Mutations in an antibody Fv modelled against an IS408-type helix-turn-helix protein

The target is a bacterial protein containing an IS408-type helix-turn-helix (HTH) domain, and the sequence used may be only one domain of it. The site lies mostly in the acidic C-terminal part, a long loop with helix on either side.

Target sequence: MAKKKKRTAMRKIREILRLHFDSKSSNRQIADALQMSKTNVYNSLSRFKESELTWPIPEDMPDTELQEGI

Starting antibody Fv: VH: QVQLVQSGAEVKKPGASVKVSCKASGYTFTDYVISWVRQAPGQGLEWMGWINPLYGTTSYNQKLQGRVTMTTDTSTSTAYMELRSLRSDDTAVYYCARTHGASPFDLGYWGQGTLVTVSS VL: DIVMTQSPDSLAVSLGERATINCKSSQSLVRSSNGINGLTWYQQKPGQPPKLLIYWASRRASGVPDRFSGSGSGTDFTLTISSLQAEDVAVYYCQSYRNFQATFGQGTKLEIK

Residues are numbered sequentially along each chain, and antibody residues are marked heavy-chain or light-chain. All structures and changes in binding are computer predictions, with nothing measured experimentally. The starting design has no reliably predicted position on the target and serves as the initial best design so far.

The first step puts asparagine in place of heavy-chain Gly101, serine in place of heavy-chain Pro104 and lysine in place of light-chain Arg98. The design ranks about the same, and the mutations are dropped. The new side chains only graze the target: the asparagine at Glu65, the serine at Glu52 and the lysine at Lys49 and Glu50.

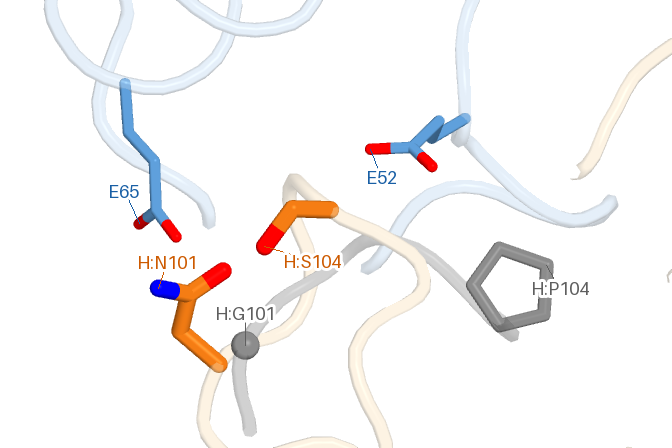
Heavy-chain Ser104 and Asn101 with target Glu52 and Glu65, the old binder overlaid on the new pose, with old side chains gray, new ones orange and target residues blue. Dashes in these pictures mark polar contacts in a single prediction; the text counts only contacts that most of the models share.

Step 2 introduces tyrosine in place of heavy-chain Leu54 and arginine in place of both heavy-chain His100 and light-chain Ser33. The modelled interaction gets stronger, and all three are kept. The tyrosine hydrogen-bonds to target Asp22 and rests on Pro56. Heavy-chain Arg100 forms a salt bridge with target Glu65, and light-chain Arg33 forms one with Glu50, despite lying against the like-charged Arg47. Positive charge plausibly suits this acidic surface, although the individual contributions cannot be separated.

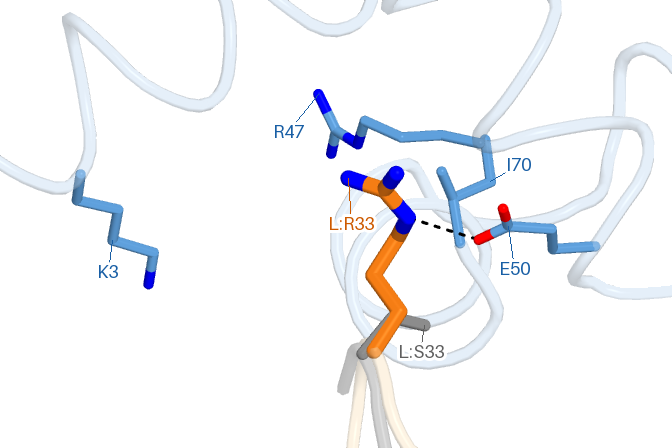
Arginine in place of light-chain Ser33, with target Arg47, Glu50 and Ile70.

Step 3 tries phenylalanine in place of heavy-chain Ala102 and histidine in place of both light-chain Ile36 and light-chain Phe100. The combination is expected to hurt and is discarded. Previously, the alanine lay against target Leu53 and Met61 with its backbone hydrogen-bonded to Thr54, while the isoleucine touched Glu68 and the phenylalanine Glu52. The variant cannot be placed reliably, perhaps because a ring crowds the alanine's close fit.

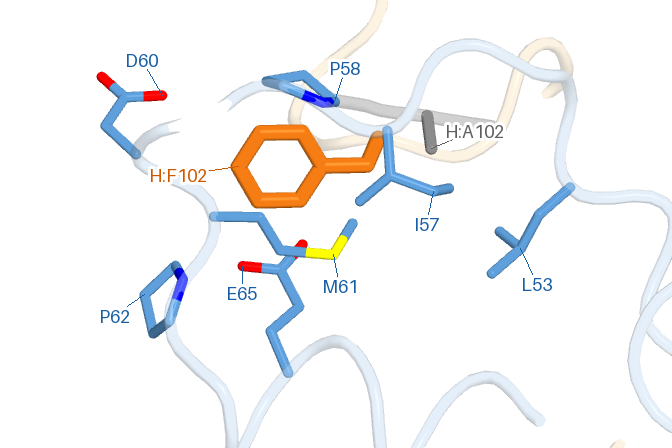
Phenylalanine in place of heavy-chain Ala102, with target Leu53, Ile57 and Met61.

With aspartate in place of heavy-chain Ser103 and leucine in place of light-chain Val30, step 4 leaves predicted binding essentially unchanged and is not adopted. The aspartate meets target Leu53 more fully than the serine did, but heavy-chain Ala102 loses that contact, and light-chain hydrogen bonds to target Glu52 and Ile70 disappear. Light-chain position 30 engages the target in neither form.

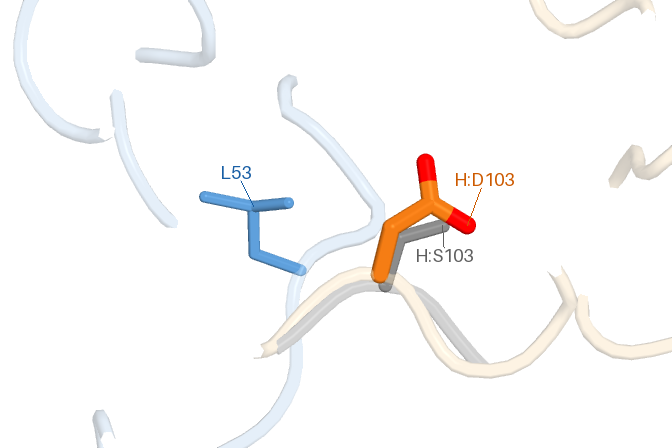
Aspartate in place of heavy-chain Ser103, with target Leu53.

Step 5 uses lysine in place of heavy-chain Tyr54 and arginine in place of light-chain Tyr55. It ranks worse and is rejected. The heavy-chain tyrosine had engaged target Asp22 and Pro56, and the light-chain one, a framework residue, had skimmed Glu65. Without them the binding position becomes uncertain, suggesting that positive charge alone is not enough.

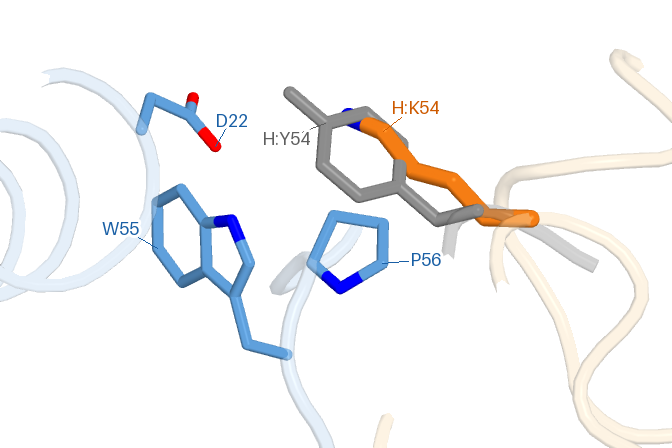
Lysine in place of heavy-chain Tyr54, with target Asp22, Trp55 and Pro56.

Step 6 places aspartate in place of heavy-chain Ser103 and arginine in place of heavy-chain Asp106, both in CDR-H3. The pair is predicted to stabilize the complex and is carried forward. Where the old aspartate made no lasting contact, Arg106 takes over the salt bridge to target Glu65 from heavy-chain Arg100. Light-chain Tyr55 gains a hydrogen bond to the same glutamate, and heavy-chain Ala102 shifts from target Leu53 to Ile57. Asp103 only brushes Leu53 and brought no gain in step 4, so the charge reversal is the likelier cause.

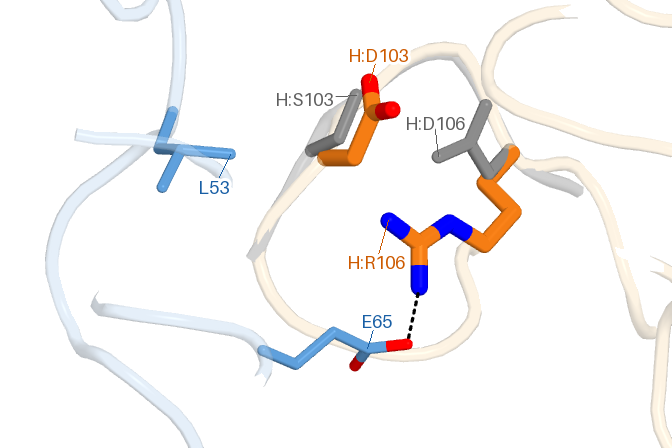
Heavy-chain Asp103 and Arg106 replacing serine and aspartate, with target Leu53 and Glu65.

In step 7, tryptophan in place of heavy-chain Tyr32 accompanies alanine in place of light-chain Tyr55. The modelled interaction gets much weaker, so both tyrosines stay. The heavy-chain one had covered target Pro58 and hydrogen-bonded to Asp60, and the light-chain one had bonded to Glu65. Neither replacement has a hydroxyl to offer these carboxylates, which may explain why no dependable pose emerges.

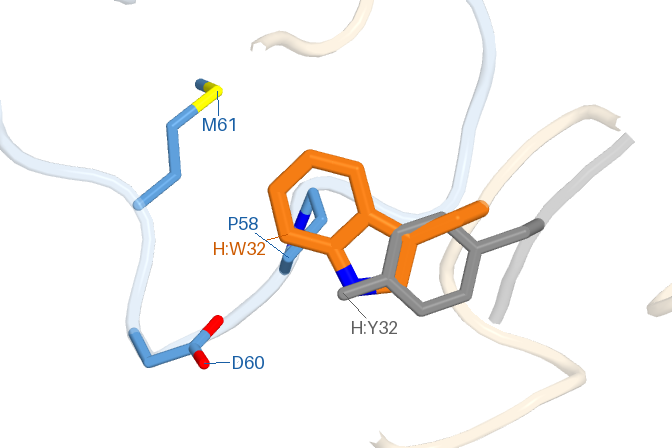
Tryptophan in place of heavy-chain Tyr32, with target Pro58, Asp60 and Met61.

Step 8 combines leucine in place of heavy-chain Tyr54 with tyrosine in place of both heavy-chain Gly101 and light-chain Phe100. The ranking hardly moves, and the best design so far stands. The leucine keeps target Pro56 but gives up Asp22 and Trp55, while light-chain Tyr100 retains the backbone bond to Glu52. Heavy-chain Tyr101 spreads over target Asp60, Met61, Pro62 and Glu65, far beyond the glycine's reach, so gains and losses may cancel.

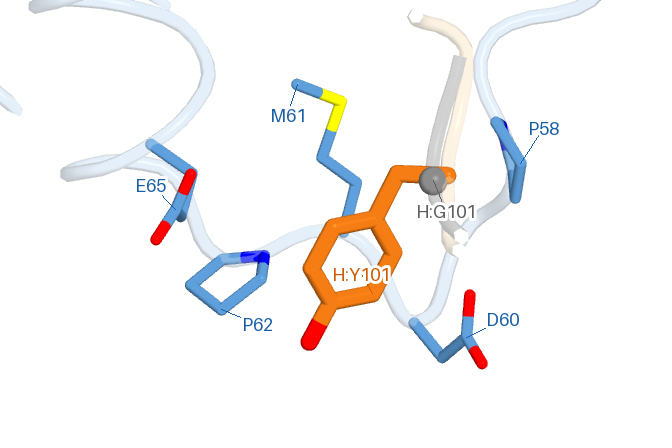
Tyrosine in place of heavy-chain Gly101, with target Asp60, Met61, Pro62 and Glu65.

Step 9 brings tyrosine in place of heavy-chain Arg106, threonine in place of light-chain Tyr97 and aspartate in place of light-chain Arg98. These are predicted to destabilize the complex greatly and are dropped. The variant has no trustworthy pose. It lacks the arginine that paired with target Glu65 and the tyrosine that lay on Glu52 and bonded to its backbone. It also adds negative charge near Glu52, where repulsion is likely.

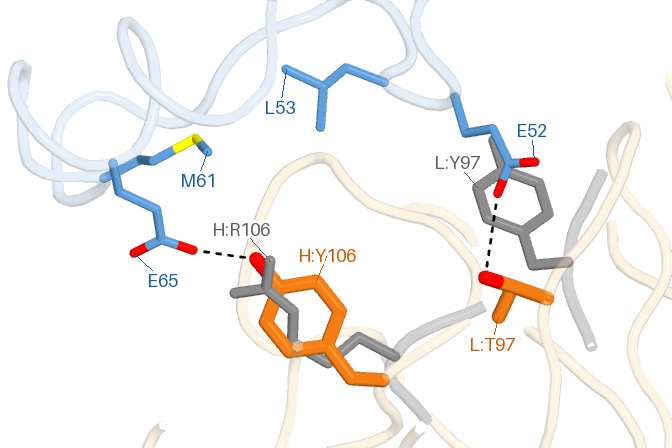
Heavy-chain Tyr106 and light-chain Thr97 replacing arginine and tyrosine, with target Glu52 and Glu65.

Serine in place of heavy-chain Tyr55 and lysine in place of light-chain Arg98 make up step 10. They are expected to help, and both are retained. The serine gives up the ring's contact with target Trp55, but neighboring heavy-chain Tyr54 gains a hydrogen bond to the backbone of target Phe21, possibly because it has more room. Light-chain Trp56 moves from target Glu68 to Met61. The lysine, like the arginine, only grazes Glu52.

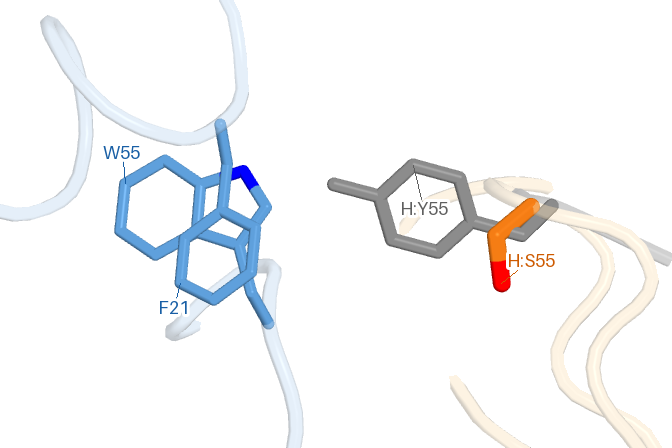
Serine in place of heavy-chain Tyr55, with target Phe21 and Trp55.

Step 11 tests arginine in place of heavy-chain Asp31, lysine in place of light-chain Arg59 and arginine in place of light-chain Lys98. The design ranks worse and is set aside. The light-chain swaps preserve a salt bridge to target Glu68 and a faint contact with Glu52, respectively. Heavy-chain Arg31 reaches further than the aspartate, touching target Pro56 and Glu59 and bonding to the Ile57 backbone. However, heavy-chain Tyr32 and heavy-chain Arg98 both lose target Asp60, which may outweigh those additions.

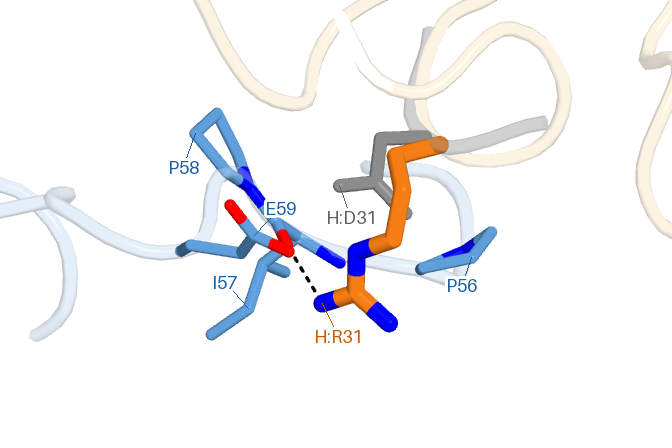
Arginine in place of heavy-chain Asp31, with target Pro56, Ile57, Pro58 and Glu59.

Step 12 alters the light chain, with leucine in place of Arg31, asparagine in place of Ser32 and arginine in place of Gln101. The modelled interaction strengthens, making this the best design so far. The leucine trades a hydrogen bond to the backbone of target Ser51 for packing against Glu52. Unlike the serine, the asparagine bonds to the target backbone at Glu68 and Gly69, and nearby light-chain Asn34 shifts its bonding from Gly69 to Gln67. Amides suit exposed backbone and may secure the target's C-terminal end. Light-chain position 101 makes no lasting contact before or after.

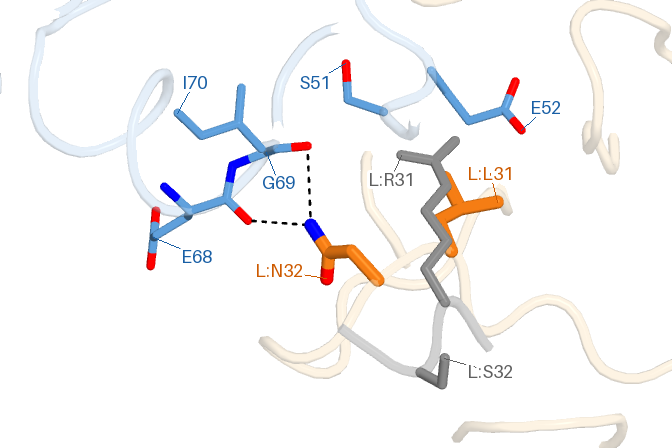
Light-chain Leu31 and Asn32 replacing arginine and serine, with target Ser51, Glu52, Glu68 and Gly69.

Step 13 has tyrosine in place of heavy-chain Ser55, serine in place of heavy-chain Arg106 and lysine in place of light-chain Arg33. It ranks far worse and is rejected. The restored ring meets target Trp55 again, but heavy-chain Tyr54 loses its bond to Phe21, consistent with the crowding suggested by step 10. Neither the serine nor the lysine holds a target contact. Heavy-chain Arg100 resumes the bridge to target Glu65, yet heavy-chain Arg98 loses its bridge to Asp60.

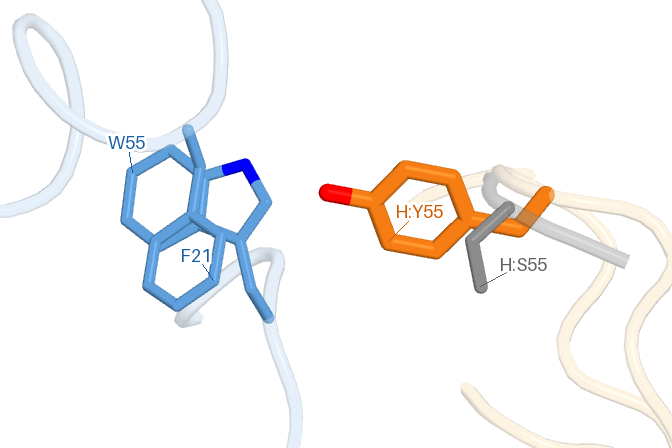
Tyrosine in place of heavy-chain Ser55, with target Phe21 and Trp55.

In step 14, the light chain takes arginine in place of Tyr55 and isoleucine in place of Tyr97. Predicted binding weakens sharply, and neither is kept. The arginine forms a salt bridge with target Glu65, where the tyrosine supplied both a hydrogen bond and packing, and the isoleucine still touches Glu52. Heavy-chain contacts with target Asp60, Thr54 and Phe21 are lost, suggesting that one or both rings help seat the whole Fv.

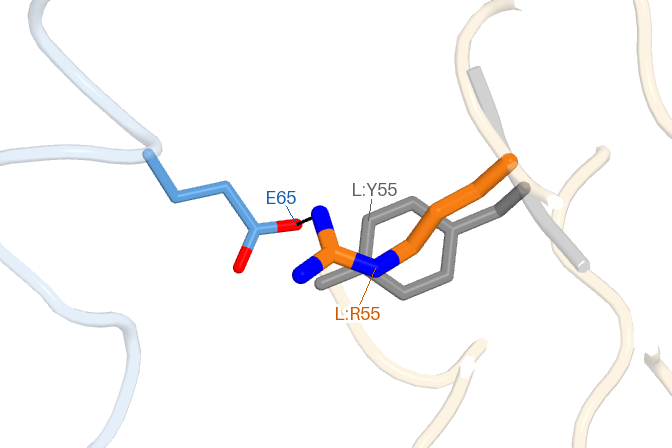
Arginine in place of light-chain Tyr55, with target Glu65.

Step 15 pairs proline in place of heavy-chain Arg106 with valine in place of light-chain Leu31. This is expected to hurt, and the mutations are discarded. The valine maintains contact with target Glu52, but the proline cannot bridge to Glu65. Heavy-chain Arg100 again fills in, while heavy-chain Tyr32 and Arg98 again lose contacts with target Asp60. Arginine therefore seems to serve Glu65 better from position 106.

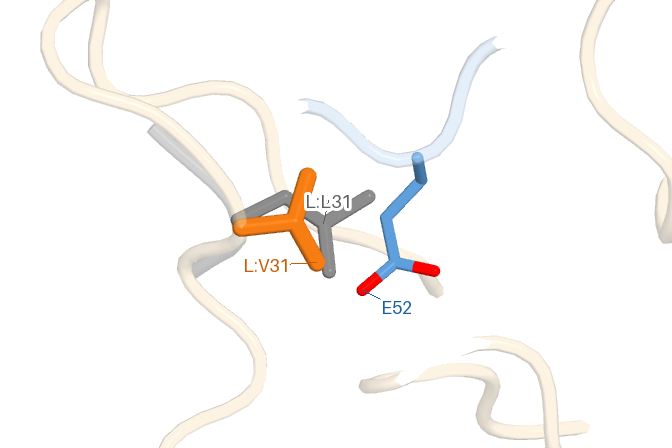
Valine in place of light-chain Leu31, with target Glu52.

With serine in place of heavy-chain Arg100 and leucine in place of heavy-chain Gly101, step 16 is predicted to destabilize the complex and is not adopted. The serine loses the arginine's light touch on target Asp60. The leucine lies against Pro58, Asp60 and Met61, but the glycine's backbone bond to Asp60 is gone, as are the contacts from heavy-chain Tyr32 and Arg98. The added packing apparently cannot replace this polar network.

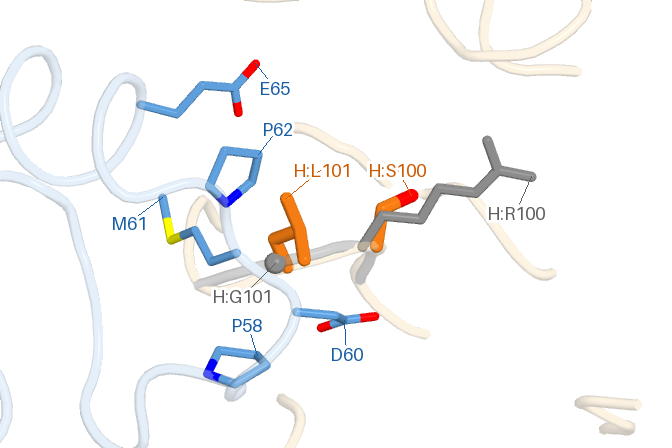
Heavy-chain Leu101 and Ser100 replacing glycine and arginine, with target Pro58, Asp60 and Met61.

The best design overall comes from step 12 and carries the mutations of steps 2, 6, 10 and 12. It ranks far better than the start, and its interface is predicted with confidence.

Final design: VH: QVQLVQSGAEVKKPGASVKVSCKASGYTFTDYVISWVRQAPGQGLEWMGWINPYSGTTSYNQKLQGRVTMTTDTSTSTAYMELRSLRSDDTAVYYCARTRGADPFRLGYWGQGTLVTVSS VL: DIVMTQSPDSLAVSLGERATINCKSSQSLVLNRNGINGLTWYQQKPGQPPKLLIYWASRRASGVPDRFSGSGSGTDFTLTISSLQAEDVAVYYCQSYKNFRATFGQGTKLEIK

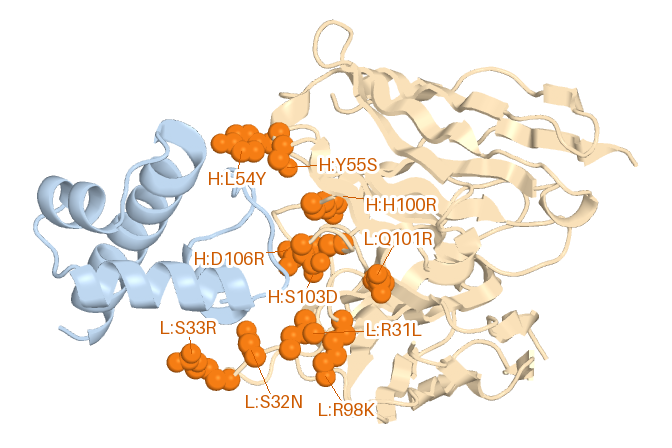
The final complex, with the target pale blue, the binder pale orange and side chains that differ from the start as orange spheres.

The predictions favor meeting the target's carboxylates with both charge and hydroxyl-bearing rings. Target Asp60 pairs with heavy-chain Arg98 and Tyr32, aided by the Gly101 backbone, and target Glu65 pairs with heavy-chain Arg106 and light-chain Tyr55. At the target's C-terminal end, light-chain Arg59 bridges to Glu68, while light-chain Asn32 and Asn34 bond to the backbone.

Along the target loop, the models favor a close fit. The small heavy-chain Ala102 bonds through its backbone to target Thr54, and light-chain Leu31, Tyr97 and Phe100 surround target Glu52. Heavy-chain Tyr54, with a small neighbor at position 55, covers target Phe21, Asp22, Trp55 and Pro56, although leucine is tolerated there in one combination.

Because mutations come in groups, individual effects remain inferences. Still, every variant that replaces heavy-chain Arg106 or light-chain Tyr55 ranks worse. The predictions also argue against bulk at heavy-chain position 102, negative charge near target Glu52, and added contacts that cost the network around target Asp60.